# Reshaping a minibinder for a UPF0149 family protein

Our target is a UPF0149 family protein from Thermomonas: MPGQQHAGQQQHQQCEQQGHVVRRRHPASVGKRAGAQQASRPARLLHCASRIESACVSETDLPGWDDVAAAADQLGLASTPAELHGGLCGWLAGGGGDSRSWPALVLADPLLPAPANGDALDRLRTASAAQLADTDFGFELLLPDEGQVIERAGGMFAWCRAFLGGFGLSVGEKKLSDEGEEALGDIANLAAARVDDVDPEGDEESLTEIEEYVRMAVLLLHADCAMGPRHRQRLH

We start from this 82-residue minibinder: NIKEIYESLKEKLSEIREMIEDFHNPEFRKLAEKAERFMEKAEKSGDEEELIYDLYYLIIRLRFFYRRDRKYFSLEFRFIKR

A model of the two together, with the target as the first chain:
Amino acid sequence: MPGQQHAGQQQHQQCEQQGHVVRRRHPASVGKRAGAQQASRPARLLHCASRIESACVSETDLPGWDDVAAAADQLGLASTPAELHGGLCGWLAGGGGDSRSWPALVLADPLLPAPANGDALDRLRTASAAQLADTDFGFELLLPDEGQVIERAGGMFAWCRAFLGGFGLSVGEKKLSDEGEEALGDIANLAAARVDDVDPEGDEESLTEIEEYVRMAVLLLHADCAMGPRHRQRLH
Amino acid sequence: NIKEIYESLKEKLSEIREMIEDFHNPEFRKLAEKAERFMEKAEKSGDEEELIYDLYYLIIRLRFFYRRDRKYFSLEFRFIKR
């Protein structure tokens, strides 16, 4: 069996480059990665892999941090990979179209060209859209995985700030559930957060829990905006 | 494919119910019961395809609620209270 859906041996090797690759944490408890996520593993056997095919099977895996950064640099963008991913996910979660021209939309710069097919920014779009729709809850955040907790937390806060920007561009007048309104408010609080006196050991656990919370909050917001009032009425 | 997705969602709901037994919260119990009722309706009516997104949404809400209650206030004390 291929073991890891997005992480064959290659993705494992690339974890250090890609930053916050979900494959680090084998699915062990909740969600697709932490354990419970593996429930749908057999459905991925359609792409059953040799060693090299494991990397290719994972069209839902995010590009690595360095690859996204290099692509952004080639377009002259000052945004970090976390900011680009956050903005993209905000746009998608608010119901924005899955567009090849997403940097122009998300960054509100119509002069930006569409990333080339297969470029890291193009792959970021396709993987993110797939992850948001994944019924195994495989959505992950592209965050810095190097540095001290204080810097990595700052990356999380920047991700949330960018998310709010993209979400605001796409959500329009859509109504959110009560839980969605709370989730959005919490993301806003994180976007405005700062890190002054951090307890590194305690804050490592807290940052992990924040990441899991933001994952669920974004999935909830995406469901609110993509499923519409009909589903909320039936479930409330 | 629909059957595989549906079985996966049932499995996830079972995992959530185990969490609920350890974490007593009436809101979780209500939502979990709602999800079970939707699964029963889908099996009886054969409308699994139509109800899969409703079940998926309810599971997301359950997971969100669990995460919110367990860690939200700790986060504010560590990063935001300053």

The target's site has a hydrophobic stretch, including F137, Y213, M216 and L220, bordered by acidic residues such as E179, E182, D203 and E209. The binder meets it mainly through helix 3, flanked by helices 1 and 4. Every structure and outcome we discuss is computed, and none is measured. Each step applies replacements to the working design, the best so far.

## Y57A + Y72F + R82K

With Y57A + Y72F + R82K, the modelled interface deteriorates sharply. The binder's Y57 lies against the target's L220, A223, R232 and L235 and hydrogen-bonds to its D224, whereas alanine hardly reaches the surface. The other replaced residues have little target contact, so losing this ring is the likeliest cause.

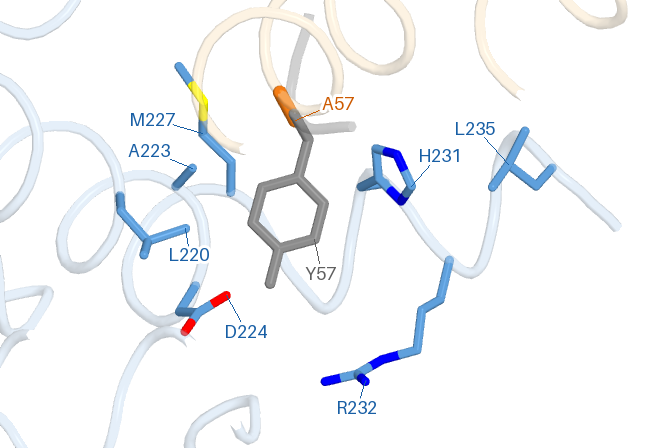
Y57A, old side chain in gray and new in orange, with target residues including L220, A223 and D224 in blue. The close-ups each come from a single predicted structure, whose polar contacts are dashed; some don't hold up in repeat predictions, and the text doesn't count them.

## E76A

E76A leaves predicted binding about level, and we keep the working design. On helix 4, the glutamate only grazes the target's N189, while alanine rests against its S206. The binder shifts, gaining and losing contacts that may cancel out.

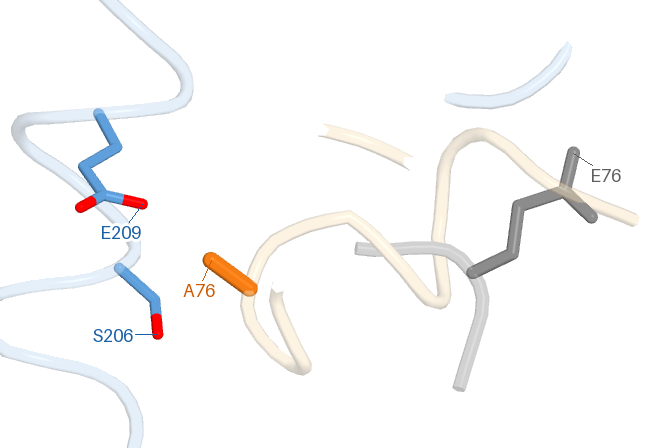
E76A near the target's S206 and E209, with the old binder laid onto the new pose.

## F64E + Y72H + I80E

F64E + Y72H + I80E gives a far poorer predicted binder, with no reliable placement on the target. The binder's F64 normally nestles among the target's A183, Y213, M216, A217 and L220, and its I80 touches the target's N189. Putting a charge into that greasy pocket is probably costly, though we cannot separate the replacements.

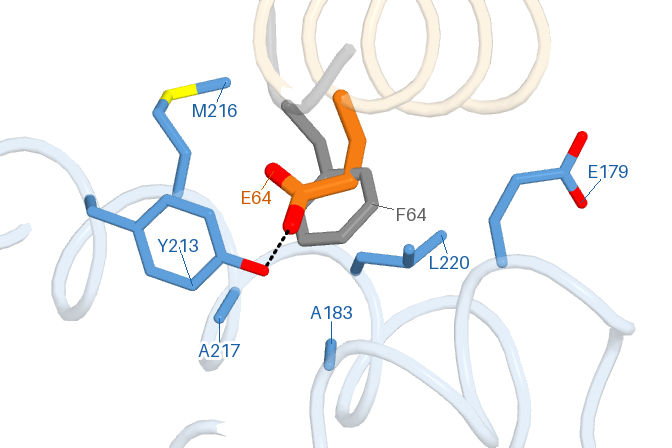
F64E with target residues including Y213, M216 and L220.

## R78N

R78N is predicted to diminish binding, so the arginine stays. From helix 4, it forms salt bridges with the target's D199 and D203. Asparagine, shorter and neutral, only brushes D203, suggesting that this acidic patch rewards reach and positive charge.

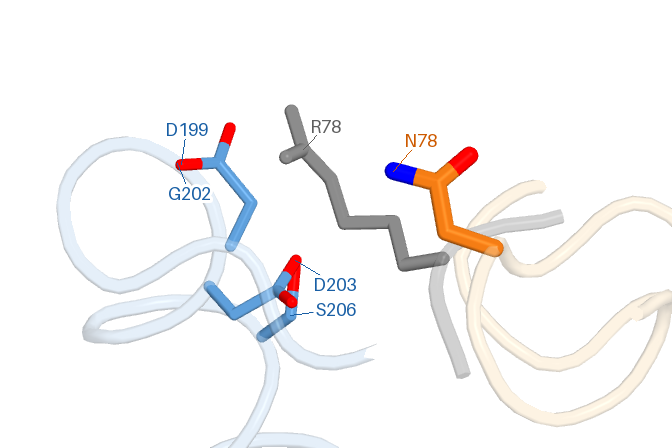
R78N beside the target's D199, D203 and S206.

## M19T + L75S

M19T + L75S is computed to be favorable and gives us a new working design. The binder's position 19 has no lasting target contact either way, and serine gives up L75's contact with the target's L190. As the pose shifts, the binder's Y56 gains a hydrogen bond to the backbone of the target's L132. The replaced residues' own contacts do not explain the gain.

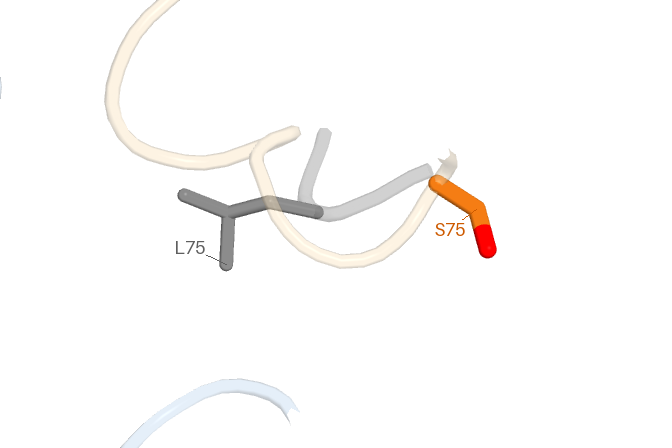
L75S, with the old binder laid onto the new pose and no target residue near enough to draw.

## I5W + R63F + R68F

I5W + R63F + R68F is predicted to diminish binding severely. The binder's positions 5 and 63 keep their partners, but F68 trades a salt bridge with the target's E182 for contact with its E212, Y213 and M216. The binder's L9 and Y56 also lose contacts. Perhaps the added rings displace the binder more than they help it.

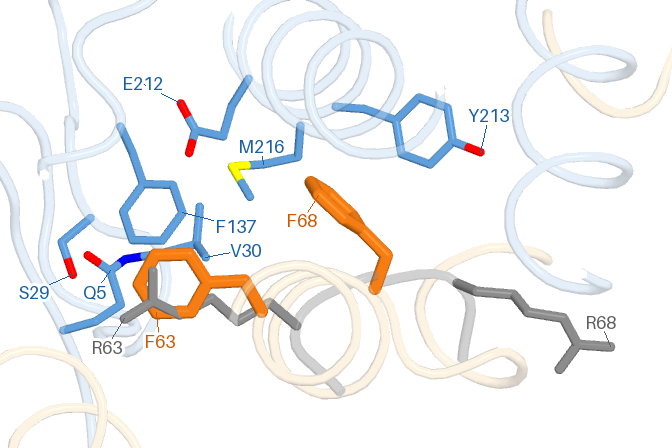
R63F + R68F with target residues including F137, Y213 and M216.

## E50K + Y72W + I80P

The modelled interface deteriorates with E50K + Y72W + I80P. All three positions lose their target partners: H231 for position 50, E182 for position 72, and D186, N189, L190 and Y213 for position 80. Proline lacks a backbone NH and can disrupt helices, which may explain why the backbone hydrogen bond to N189 disappears.

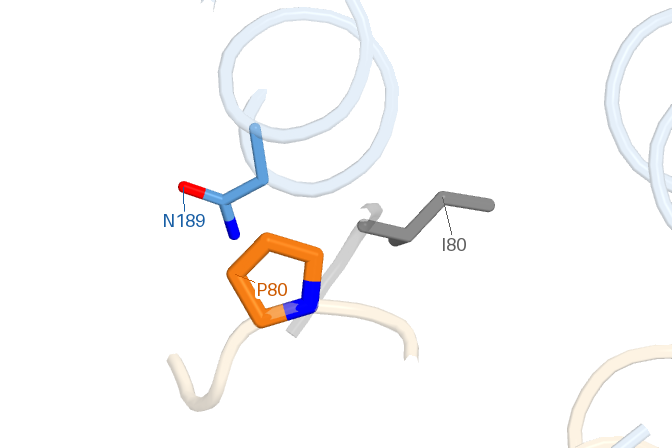
I80P near the target's N189, with the old binder laid onto the new pose.

## K71I

K71I makes a better predicted binder, and we carry it forward. On helix 3, lysine pairs with the target's E182 and D186, while isoleucine settles against its I210 and Y213. The binder's R68, already paired with E182, picks up D186. We seem to gain hydrophobic contact while a neighbor looks after the charges.

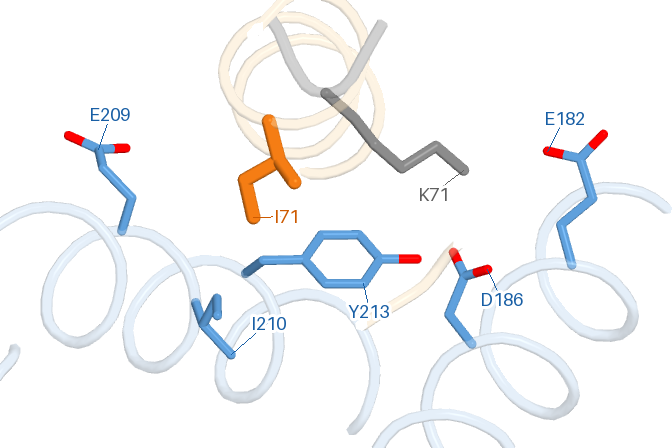
K71I with the target's E182, D186, E209, I210 and Y213.

## R63F + R67L + F79Q

R63F + R67L + F79Q is computed to be unfavorable. The binder's position 63 leaves the target's F137, and L67 cannot make arginine's salt bridges to the target's E209 and E212. Q79 hydrogen-bonds to the target's D197 backbone but gives up its V198, D203 and I210. Any of these losses could contribute.

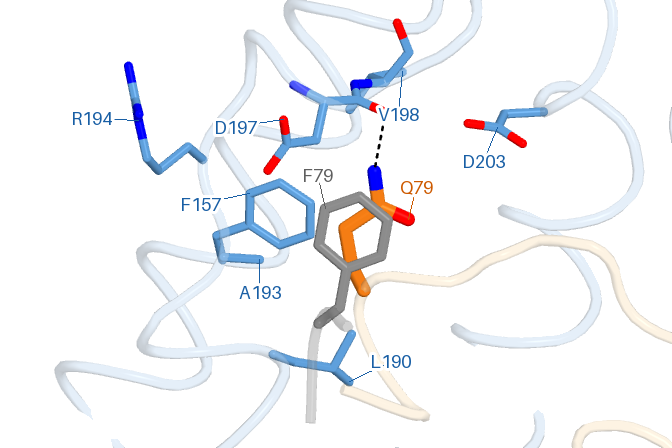
F79Q with target residues including F157, A193 and D197.

## K34E + Y53E + E76A

K34E + Y53E + E76A is predicted to boost binding, so all three join the working design. The binder's E53 still touches the target's M227, and exchanges a hydrogen bond to its A223 backbone for a salt bridge with its R230. A76 adds contact with the target's I210, while position 34 lets go of the target's L235. The new charge pair is a plausible contributor, especially as E76A alone changed little in an earlier design.

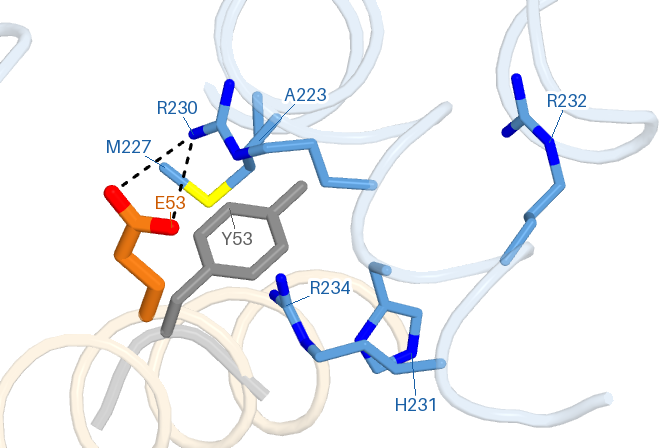
Y53E with target residues including A223, M227 and R230.

## F65K + F79L

With F65K + F79L, the modelled interface holds steady, and we adopt neither. The binder's K65 adds a salt bridge to the target's E182. Leucine at 79 keeps the target's I210 but loses its F157, D197, V198 and D203. These effects may offset each other, or both may be small.

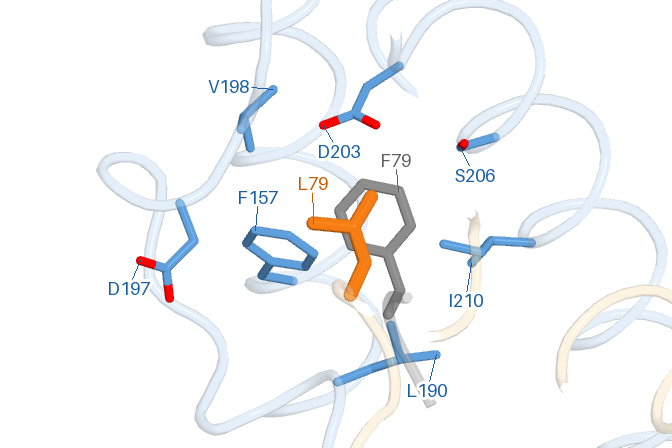
F79L with target residues including F157, V198 and I210.

## R82Q

R82Q makes little difference to predicted binding and is left behind. At the binder's tail, arginine skims the target's E182 and N189, and glutamine lies against N189. This position appears peripheral.

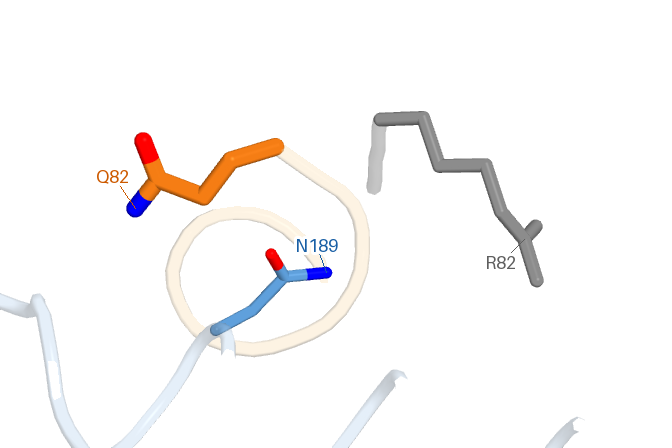
R82Q beside the target's N189, with the old binder laid onto the new pose.

## E53A + I71E

E53A + I71E is computed to be strongly unfavorable. The binder's A53 touches the target's H231 but loses its M227 and the salt bridge to R230. The binder's E71 abandons the target's I210 and Y213 and sits near its E209, where like charges repel. Both changes plausibly hurt.

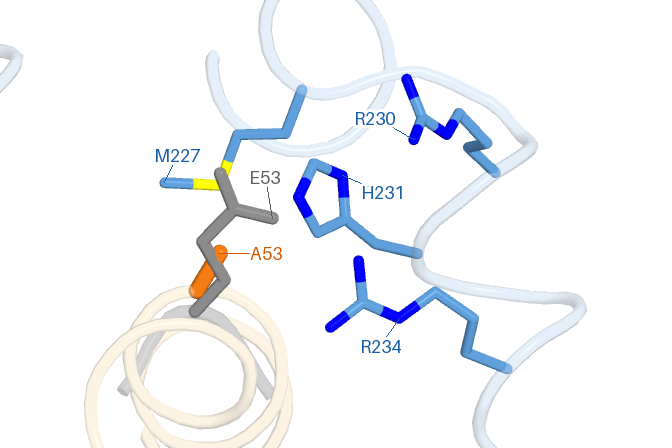
E53A with the target's M227, R230, H231 and R234.

## L9A + R68A

L9A + R68A yields a poorer predicted binder. Alanine on helix 1 no longer reaches the target's F137, and alanine at 68 forfeits the salt bridges to the target's E182 and D186. We lose hydrophobic and charged contacts together, so neither takes sole blame.

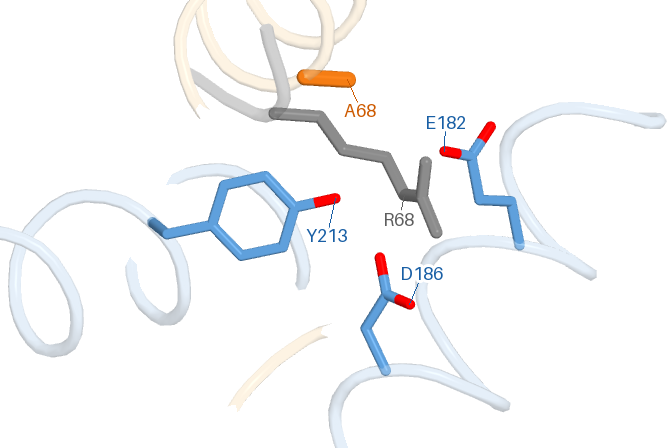
R68A with the target's E182, D186 and Y213.

## Y56R + F79L

Y56R + F79L is computed to be roughly neutral, and the working design stands. Like tyrosine, the binder's R56 touches the target's T135 and F137 and hydrogen-bonds to its L132 backbone; it adds a bond to the D134 backbone. L79 makes only glancing contacts. Arginine's long chain and hydrogen-bond donors may stand in for tyrosine here.

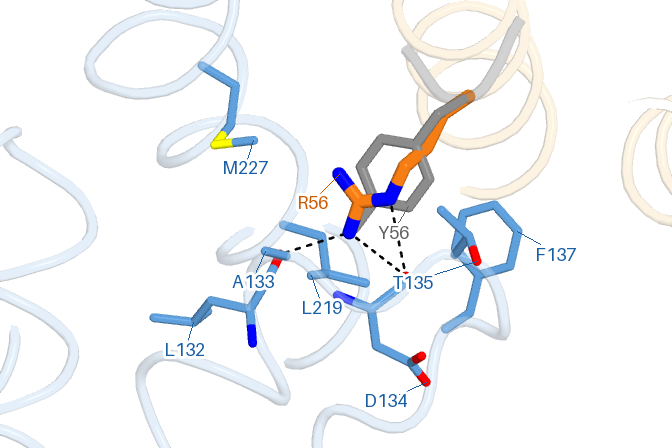
Y56R with target residues including L132, D134 and F137.

## What this target wants

Our best design carries M19T + K34E + Y53E + K71I + L75S + E76A and is a far better predicted binder than the start, with a confidently modelled interface: NIKEIYESLKEKLSEIRETIEDFHNPEFRKLAEEAERFMEKAEKSGDEEELIEDLYYLIIRLRFFYRRDRIYFSSAFRFIKR

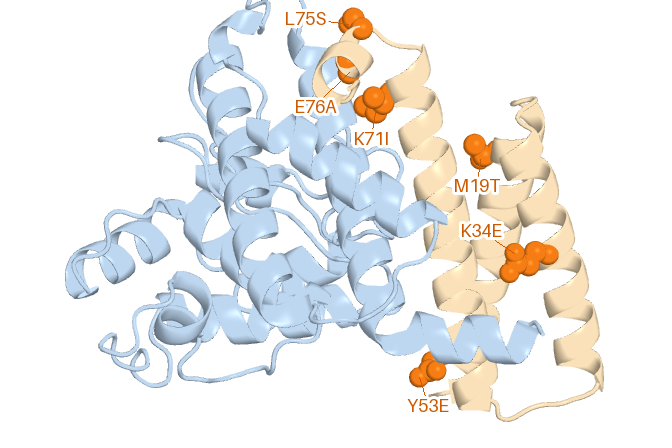
The final complex, target in pale blue and binder in pale orange, with side chains changed from the start as orange spheres.

The predictions favor a hydrophobic face on the binder's helix 3: F64 in the pocket by the target's Y213 and L220, I71 against its I210, and Y57 offering both a ring and a hydrogen bond to its D224. The binder's L9, I59 and I60 cover the target's F137.

Around that face, they favor matched charges: arginines at binder positions 67, 68 and 78 toward the target's acidic rim, and glutamate at 53 toward its R230. Small side chains suffice at binder positions 75 and 76, while 56, 79 and 82 appear to allow some variation.

The predictions discourage acids at binder positions 64 and 71, proline at 80, truncating Y57, and trading rim arginines for nonpolar or short residues. Most of this evidence comes from combined replacements; only the gain from K71I and the loss from R78N are isolated.